# A nanobody against a CdiI immunity domain protein

The target is a CdiI immunity protein domain-containing protein from Paludifilum halophilum, possibly one domain of it: MCDQEKIKDEMFDFLASEFHQDIESPEEALQELIRESDYIVLDNTLKFIKKFLELKISQEEKSEFIKEHACIYFPAIGMTPLEWLKKIATDLEQSVKVKKAEEKGR

The starting binder is a nanobody (VHH): EVKLVESGGGLVQPGGSLRLSCAASGSISILNTVGWYRQTPGKQRDLVADISNRGSTNYGDSVKGRFTISRDNTKNTVYLQMNSLKPEDTAVYYCYGGFLDIEIYWGQGTQVTVSS

A model of the two together, with the target as the first chain:
């Protein structure tokens, strides 16, 4: 119960801050986050997104949470809220791997 | 929920070729890894080939050089081109997809039989 509330609070903060009403697009907002953050910040973001996805609440509840707190019109991007969040998580994992490899390969 | 559907299996003579297809019901770009396993009765599923979202490929030793995995993002589909087929390639071939380390999806399987 307390862990679920903490996970939802972190998820709310992430959605509201990164996908707010003034972004140009969800994809550009994501790319700005990736560009401005080191891999440690991105990996921490990925970790709480995973915890949210693993919550024992319905897929419909997860979708409504995302829809309520991200300023995105999902029909226009051709994805449900949950599909979009899963795509974000996959993109973040890829970006963490790329940035981590770049720092070690220097 | 992602659903994976295989097609392209069948009966083929030794030395022949088949192309397997795996279509995803959702966007295949959500899956970090997609690929193929195969299973003969009474044995564990063995890796045949996989491909990552970065395009890296991995092959089982027994199929290296004969099989090629590829991805068509416009058709939301993964392919397995199987050349120079041998009787030991006879198996049920399963499409596989992973979402991060938290969800794993399997197709229903398609039979490939290599026999004279």
């Amino acid at each position: 119960m307390c862990d679920q509330e903490k996970i939802k609070d972190e998820m709310f903060d992430f959605l509201a801050s990164e996908f707010h009403q003034d972004i140009e697009s969800p994809e550009e907002a994501l790319q700005e986050l990736i560009r401005e953050s080191d891999y440690i910040v991105l990996d921490n973001t990925l970790k709480f997104i995973k915890k949210f996805l693993e919550l024992k609440i319905s897929q419909e509840e997860k979708s409504e949470f995302i829809k309520e707190h991200a300023c995105i019109y999902f029909p226009a991007i051709g994805m449900t809220p949950l599909e979009w969040l899963k795509k974000i998580a996959t993109d973040l994992e890829q970006s963490v791997k790329v940035k981590k490899a770049e720092e070690k390969g220097r | 929920e992602v659903k994976l559907v295989e097609s392209g299996g069948g009966l083929v003579q030794p030395g022949g070729s088949l192309r397997l297809s795996c279509a995803a019901s959702g966007s295949i770009s959500i899956l970090n890894t997609v690929g193929w396993y195969r299973q003969t009765p009474g044995k564990q599923r063995d890796l045949v080939a996989d491909i990552s979202n970065r395009g890296s490929t991995n092959y089982g030793d027994s199929v290296k050089g004969r099989f090629t995995i590829s991805r068509d993002n416009t058709k939301n589909t993964v392919y397995l081109q199987m050349n120079s087929l041998k009787p030991e390639d006879t198996a049920v071939y399963y499409c596989y997809g992973g979402f991060l380390d938290i969800e794993i999806y399997w197709g229903q399987g398609t039979q490939v039989t290599v026999s004279s």

Numbering runs sequentially along each chain and follows no antibody scheme. All structures and binding effects here are computed and would need confirming by experiment.

The site is mostly helical. One stretch of the target supplies Leu46, Lys50, Leu53 and Glu54, and another runs from Glu83 to Gln94, with the loop residue Met79 nearby. The nanobody's CDR1 and CDR2 loops face the second stretch, while CDR3 reaches both. Each variant is built on the current lead, initially the starting design, and compared with it.

## First edits across the three loops

The variant with CDR3 phenylalanine 99 to serine is predicted to perform far worse against the target than the current lead. Phe99 rests against target Leu53, Ala89 and Lys86, whereas the serine variant cannot be placed on the target with confidence. A leucine, an alanine and the hydrocarbon stem of a lysine make a good seat for an aromatic ring, and small, polar serine probably leaves it unfilled.

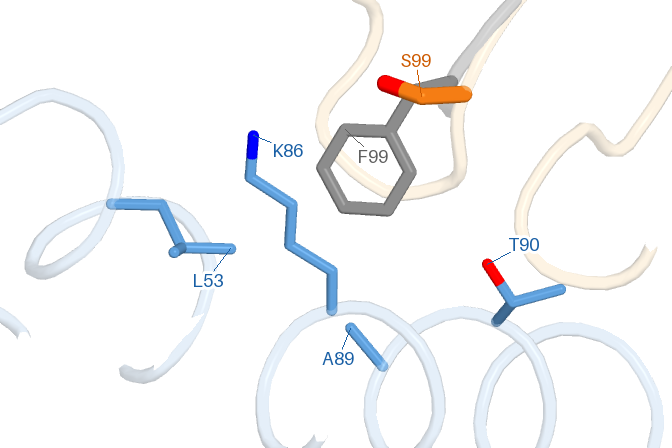
Phenylalanine 99 to serine, overlaid on the earlier pose near target Leu53, Lys86, Ala89 and Thr90, with the old side chain gray, the new one orange and target residues blue. Only one of the repeated predictions is pictured each time, with dashes for its possible hydrogen bonds; some don't hold up in repeat predictions, and the text doesn't count them.

If the binder takes on asparagine 53 to phenylalanine in CDR2, its engagement is predicted to be severely impaired. Asn53 only grazes target Thr90 and Gln94, and with phenylalanine no reliable pose emerges. A light contact need not mean spare room: the ring may be too bulky to sit against this helix.

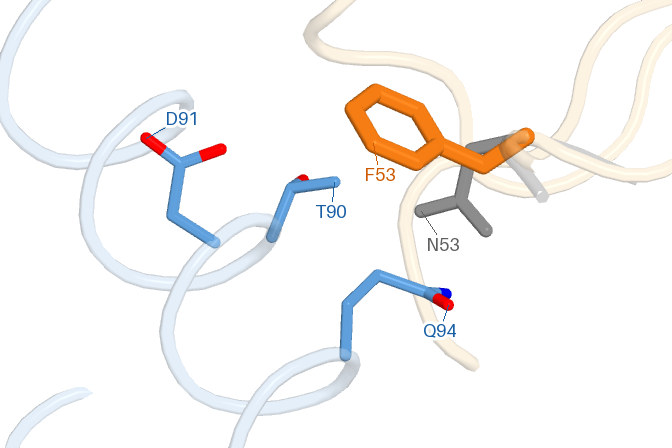
Asparagine 53 to phenylalanine, with target Thr90, Asp91 and Gln94.

Predicted affinity for isoleucine 30 to asparagine together with glutamate 103 to tryptophan is heavily compromised. In CDR1, Ile30 lies against target Glu83, Lys86 and Lys87 and makes a backbone hydrogen bond to Thr90. In CDR3, Glu103 forms a salt bridge with target Lys86. The variant, whose placement is uncertain, gives up both a hydrophobic side chain and a complementary charge, and either loss could be responsible.

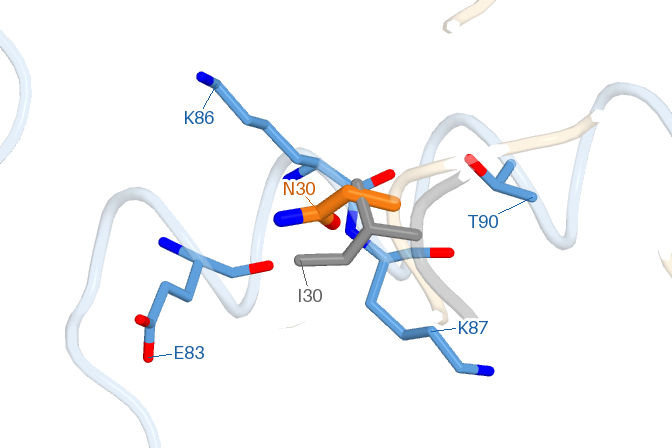
Isoleucine 30 to asparagine, overlaid on the earlier pose near target Glu83, Lys86, Lys87 and Thr90.

The variant with CDR3 leucine 100 to proline is computed to perform far worse than the current lead. Leu100 nestles against target Lys50 and Glu93, whose long side chains offer nonpolar surface beneath their charged tips. With proline the binder finds no convincing position. Proline has less reach and restricts the backbone, so it may disturb both the packing and the loop's shape.

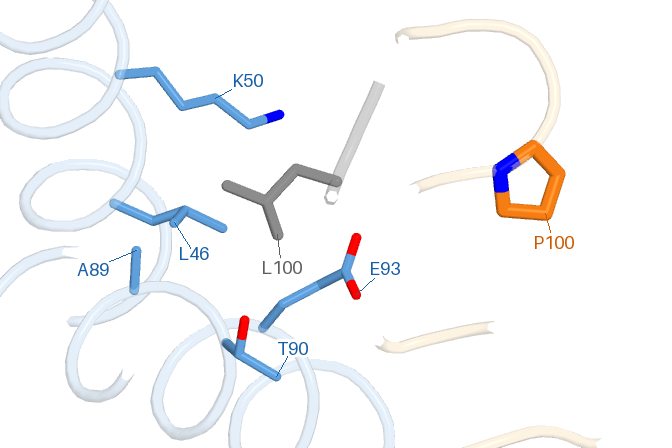
Leucine 100 to proline, overlaid on the earlier pose near target Leu46, Lys50, Ala89, Thr90 and Glu93.

With arginine 54 to histidine in CDR2 and aspartate 101 to glutamine in CDR3, modelled engagement is impaired. His54 keeps the contact that Arg54 makes with target Gln94. Asp101, however, has a salt bridge with target Lys50, and neutral Gln101 merely brushes that lysine. The lost charge pair is the more obvious explanation, though the edits are not tested apart.

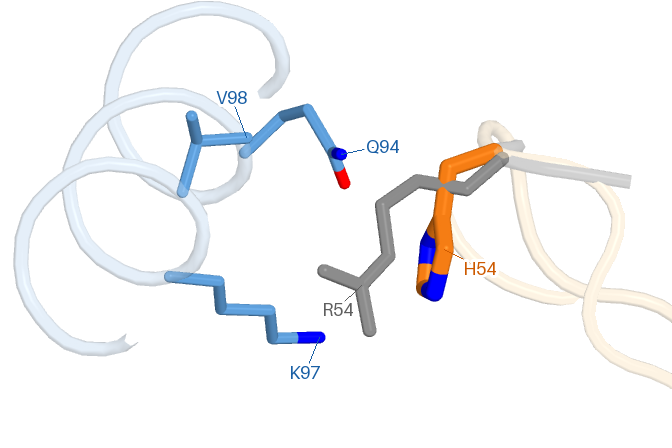
Arginine 54 to histidine, with target Gln94, Lys97 and Val98.

Expected affinity for serine 29 to glutamine with phenylalanine 99 to threonine is sharply compromised. In the current lead, CDR1 Ser29 touches target Lys87 and Phe99 covers Leu53, Lys86 and Ala89. The variant has no dependable pose. Threonine, like serine, is small and polar, so losing the ring could be enough, and the effect of Gln29 remains unknown.

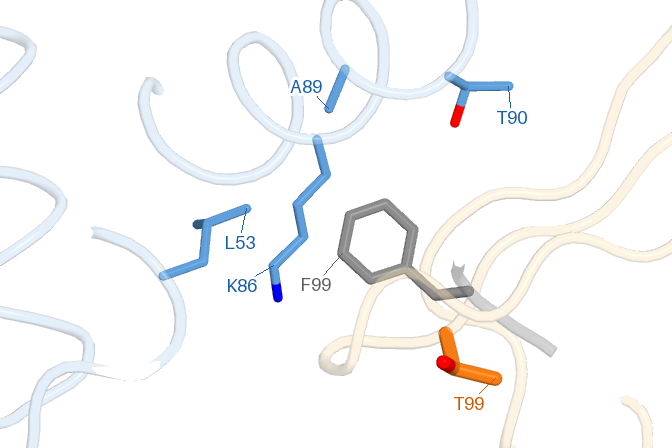
Phenylalanine 99 to threonine, with target Leu53, Lys86, Ala89 and Thr90.

## The helix face from Thr90 to Gln94 and its neighbors

The variant with arginine 54 to glycine is predicted to perform better than the current lead. Arg54 leans on target Gln94, while Gly54 hardly reaches it, so the contacts do not explain the gain. Glycine might let CDR2 turn more comfortably, or removing a positive charge near target Lys97 might help. This variant becomes the current lead, and Gly54 is carried forward.

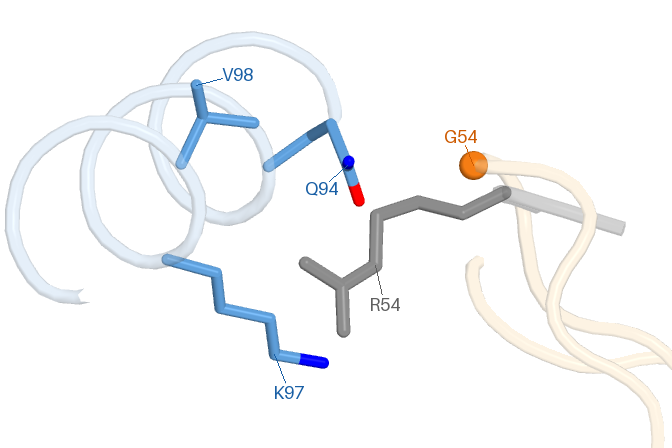
Arginine 54 to glycine, with target Gln94, Lys97 and Val98.

If the binder takes on asparagine 32 to valine in CDR1, its engagement is expected to be greatly impaired. Asn32 hydrogen bonds to target Glu93. Valine has no side-chain donor and only skims Glu93 and Lys97. Binder Ile30 also loses its packing against target Glu83, which suggests that Asn32 helps hold the rest of CDR1 in place.

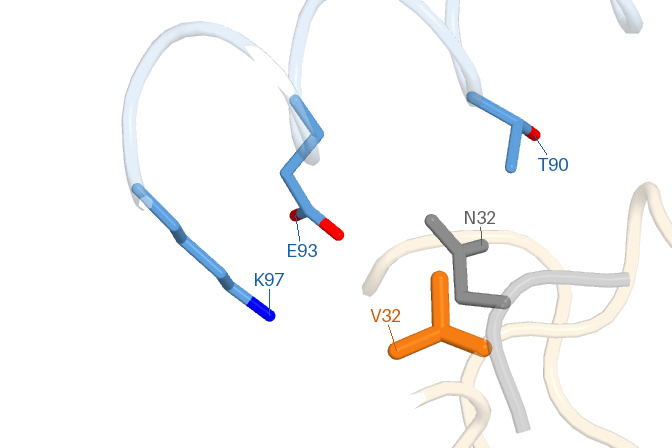
Asparagine 32 to valine, with target Thr90, Glu93 and Lys97.

Computed affinity for leucine 31 to valine with leucine 100 to glutamate is severely compromised. CDR1 Leu31 has only a faint contact with target Thr90, while Leu100 sits against Lys50 and Glu93. The variant does not settle into a trustworthy pose. Glutamate could in principle pair with Lys50, but it also replaces a hydrophobic group with a negative charge beside Glu93. That is a plausible cost, although Val31 may contribute by altering CDR1.

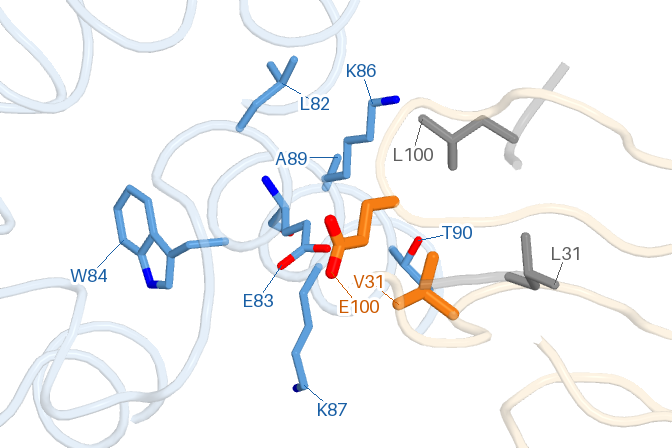
Leucine 100 to glutamate and leucine 31 to valine, overlaid on the earlier pose with target residues including Glu83, Lys86, Lys87, Ala89 and Thr90.

The variant with asparagine 32 to threonine and phenylalanine 99 to asparagine is predicted to perform far worse than the current lead. The edits replace the hydrogen bond partner of target Glu93 and the ring over target Leu53, Lys86 and Ala89, and the binder's position becomes uncertain. Threonine can donate a hydrogen bond but may be too short, and asparagine is a poor match for a nonpolar patch. Either could account for the result.

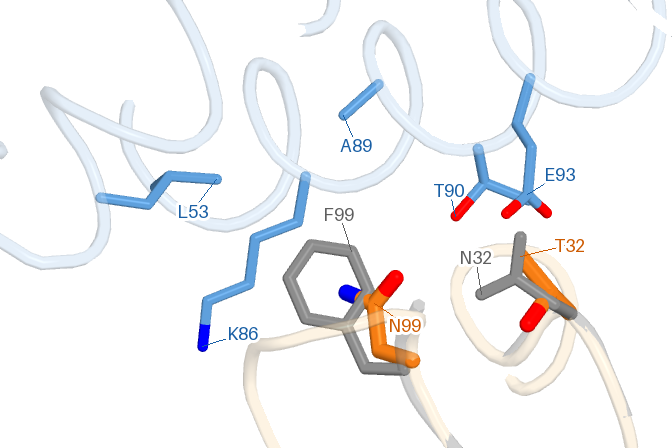
Phenylalanine 99 to asparagine and asparagine 32 to threonine, overlaid on the earlier pose near target Leu53, Lys86, Ala89, Thr90 and Glu93.

## Edits near target Lys86

If the binder takes on tyrosine 105 to aspartate in CDR3, its predicted engagement is impaired. Tyr105 just reaches target Lys86, and Asp105 makes no lasting contact with the target. An acid near a lysine looks attractive, but no salt bridge appears, perhaps because aspartate is too short. The tyrosine may also support the loop itself.

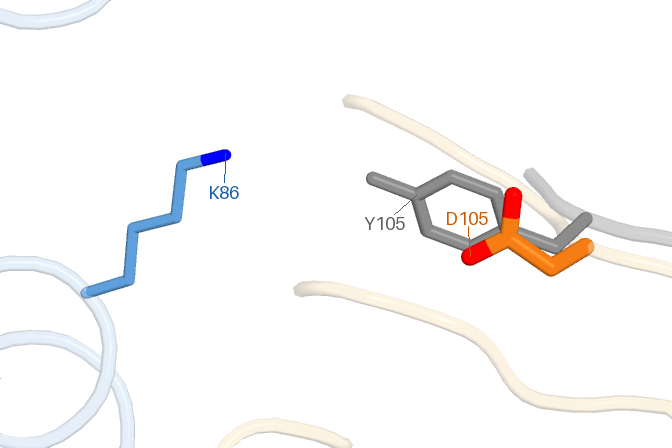
Tyrosine 105 to aspartate, with target Lys86.

Modelled affinity for asparagine 32 to glycine with glutamate 103 to glutamine is badly compromised. Glycine removes the side chain that bonds to target Glu93, glutamine removes the charge that pairs with target Lys86, and no credible pose remains. Since an edit at position 32 alone can be very costly, this variant does not establish how much Glu103 matters.

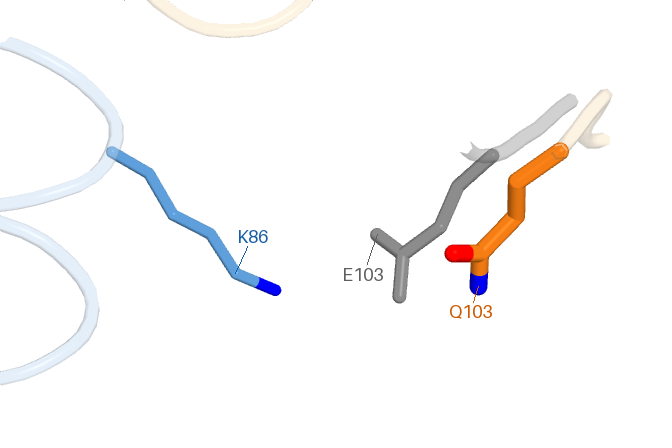
Glutamate 103 to glutamine, overlaid on the earlier pose beside target Lys86.

## CDR2 and the tip of CDR3

The variant with serine 52 to threonine and isoleucine 102 to methionine is computed to perform better than the current lead. Neither serine nor threonine at CDR2 position 52 makes a consistent target contact. In CDR3, Met102 lies against target Lys50 and Glu54, just as Ile102 does in the current lead. Flexible, unbranched methionine may fit these long side chains more closely, or Thr52 may steady CDR2, but the unchanged contacts do not settle it. Both edits are carried forward in the new current lead.

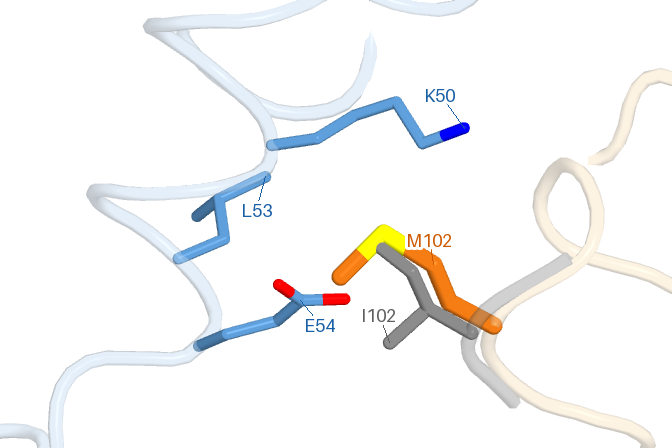
Isoleucine 102 to methionine, with target Lys50, Leu53 and Glu54.

With leucine 100 to proline and tyrosine 105 to leucine, engagement is expected to be strongly impaired. By now Leu100 touches target Ala89 as well as Lys50 and Glu93, while Tyr105 still grazes Lys86. The variant cannot be positioned reliably. Proline alone has a similar effect in the starting design, so little can be concluded about Leu105.

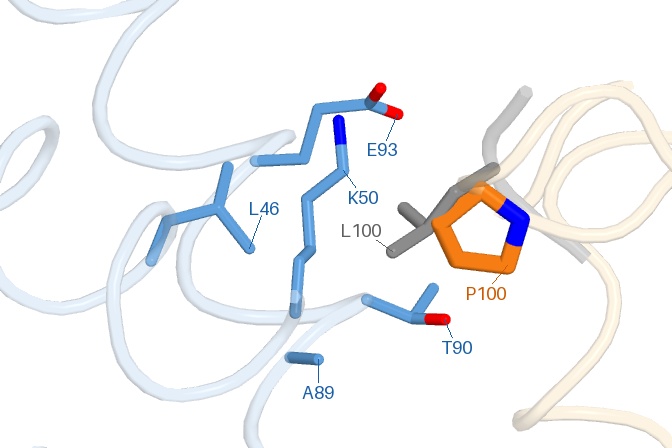
Leucine 100 to proline, overlaid on the earlier pose near target Leu46, Lys50, Ala89, Thr90 and Glu93.

Predicted affinity for asparagine 53 to valine with glycine 98 to lysine is improved. Where Asn53 only grazes target Thr90 and Gln94, Val53 packs against both. CDR3 position 98 has no stable target contact as either glycine or lysine. Set beside the phenylalanine variant, this suggests that position 53 has room for a compact nonpolar group but not a large ring. Lys98 could still be helping indirectly, so valine cannot take sole credit. This variant becomes the current lead, with both edits kept.

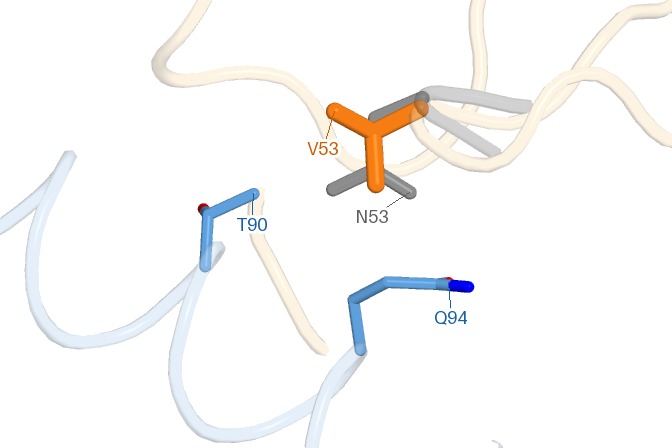
Asparagine 53 to valine, with target Thr90 and Gln94.

The variant with leucine 100 to glutamate and methionine 102 to proline is predicted to perform far worse than the current lead. Leu100 covers target Lys50, Ala89 and Glu93, and Met102 now reaches Leu53 in addition to Lys50 and Glu54. After the edits, no well-defined pose is found. Burying a charge and stiffening the loop are both plausible causes, and their effects cannot be separated.

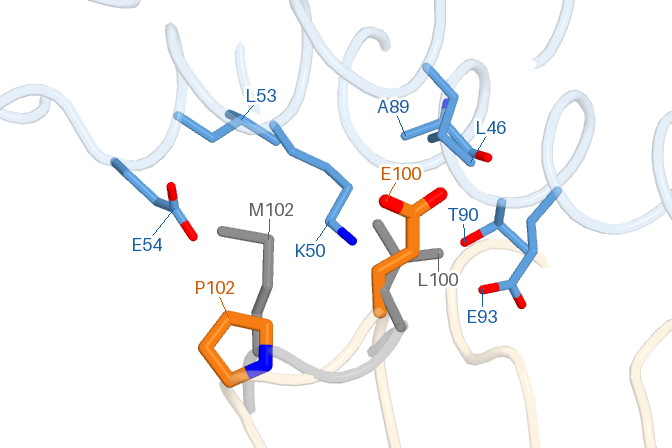
Leucine 100 to glutamate and methionine 102 to proline, overlaid on the earlier pose near target Leu46, Lys50, Leu53, Glu54, Ala89, Thr90 and Glu93.

## What the target wants from a binder

The best design overall carries serine 52 to threonine, asparagine 53 to valine, arginine 54 to glycine, glycine 98 to lysine and isoleucine 102 to methionine. It is predicted to bind far better than the start, with moderate confidence in the modelled interface.

Its sequence is: EVKLVESGGGLVQPGGSLRLSCAASGSISILNTVGWYRQTPGKQRDLVADITVGGSTNYGDSVKGRFTISRDNTKNTVYLQMNSLKPEDTAVYYCYGKFLDMEIYWGQGTQVTVSS

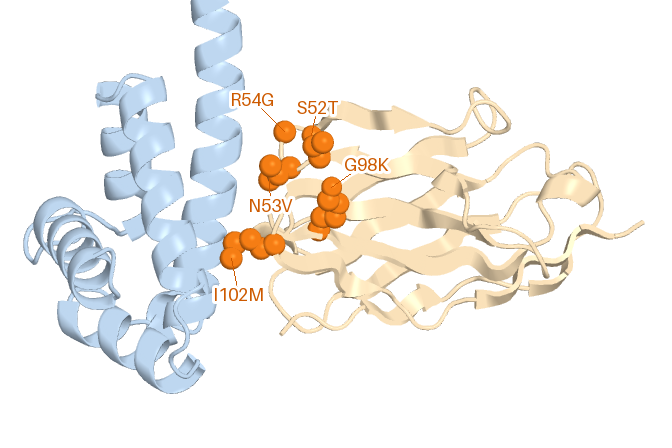
The whole final complex, with the target pale blue, the binder pale orange and the side chains that differ from the start as orange spheres.

The predictions favor a hydrophobic CDR3 tip spanning the two helical stretches. Binder position 99 suits a large nonpolar ring over target Leu53, Lys86 and Ala89. Position 100 suits leucine against Lys50, Ala89 and Glu93, and position 102 accommodates methionine along Lys50, Leu53 and Glu54. Although many of these target residues are charged, their stems appear to serve as packing surface.

Polar contacts are favored at specific points. Binder Asn32 hydrogen bonds to target Glu93, and binder Asp101 pairs with target Lys50, though the aspartate is never edited alone. The case for Glu103 is less certain, since its salt bridge to target Lys86 is not among the final design's main contacts. In CDR1, Ser29 and Ile30 continue to lie along the target helix from Glu83 to Thr90.

In CDR2, the predictions favor small side chains, with valine at 53 against target Thr90 and Gln94, and glycine at 54. Thr52 and Lys98 arrive alongside other edits, so their own value is unknown. The predictions argue against small polar residues at 99, proline and probably glutamate at 100, a bulky ring at 53, aspartate at 105, and giving up the asparagine at 32.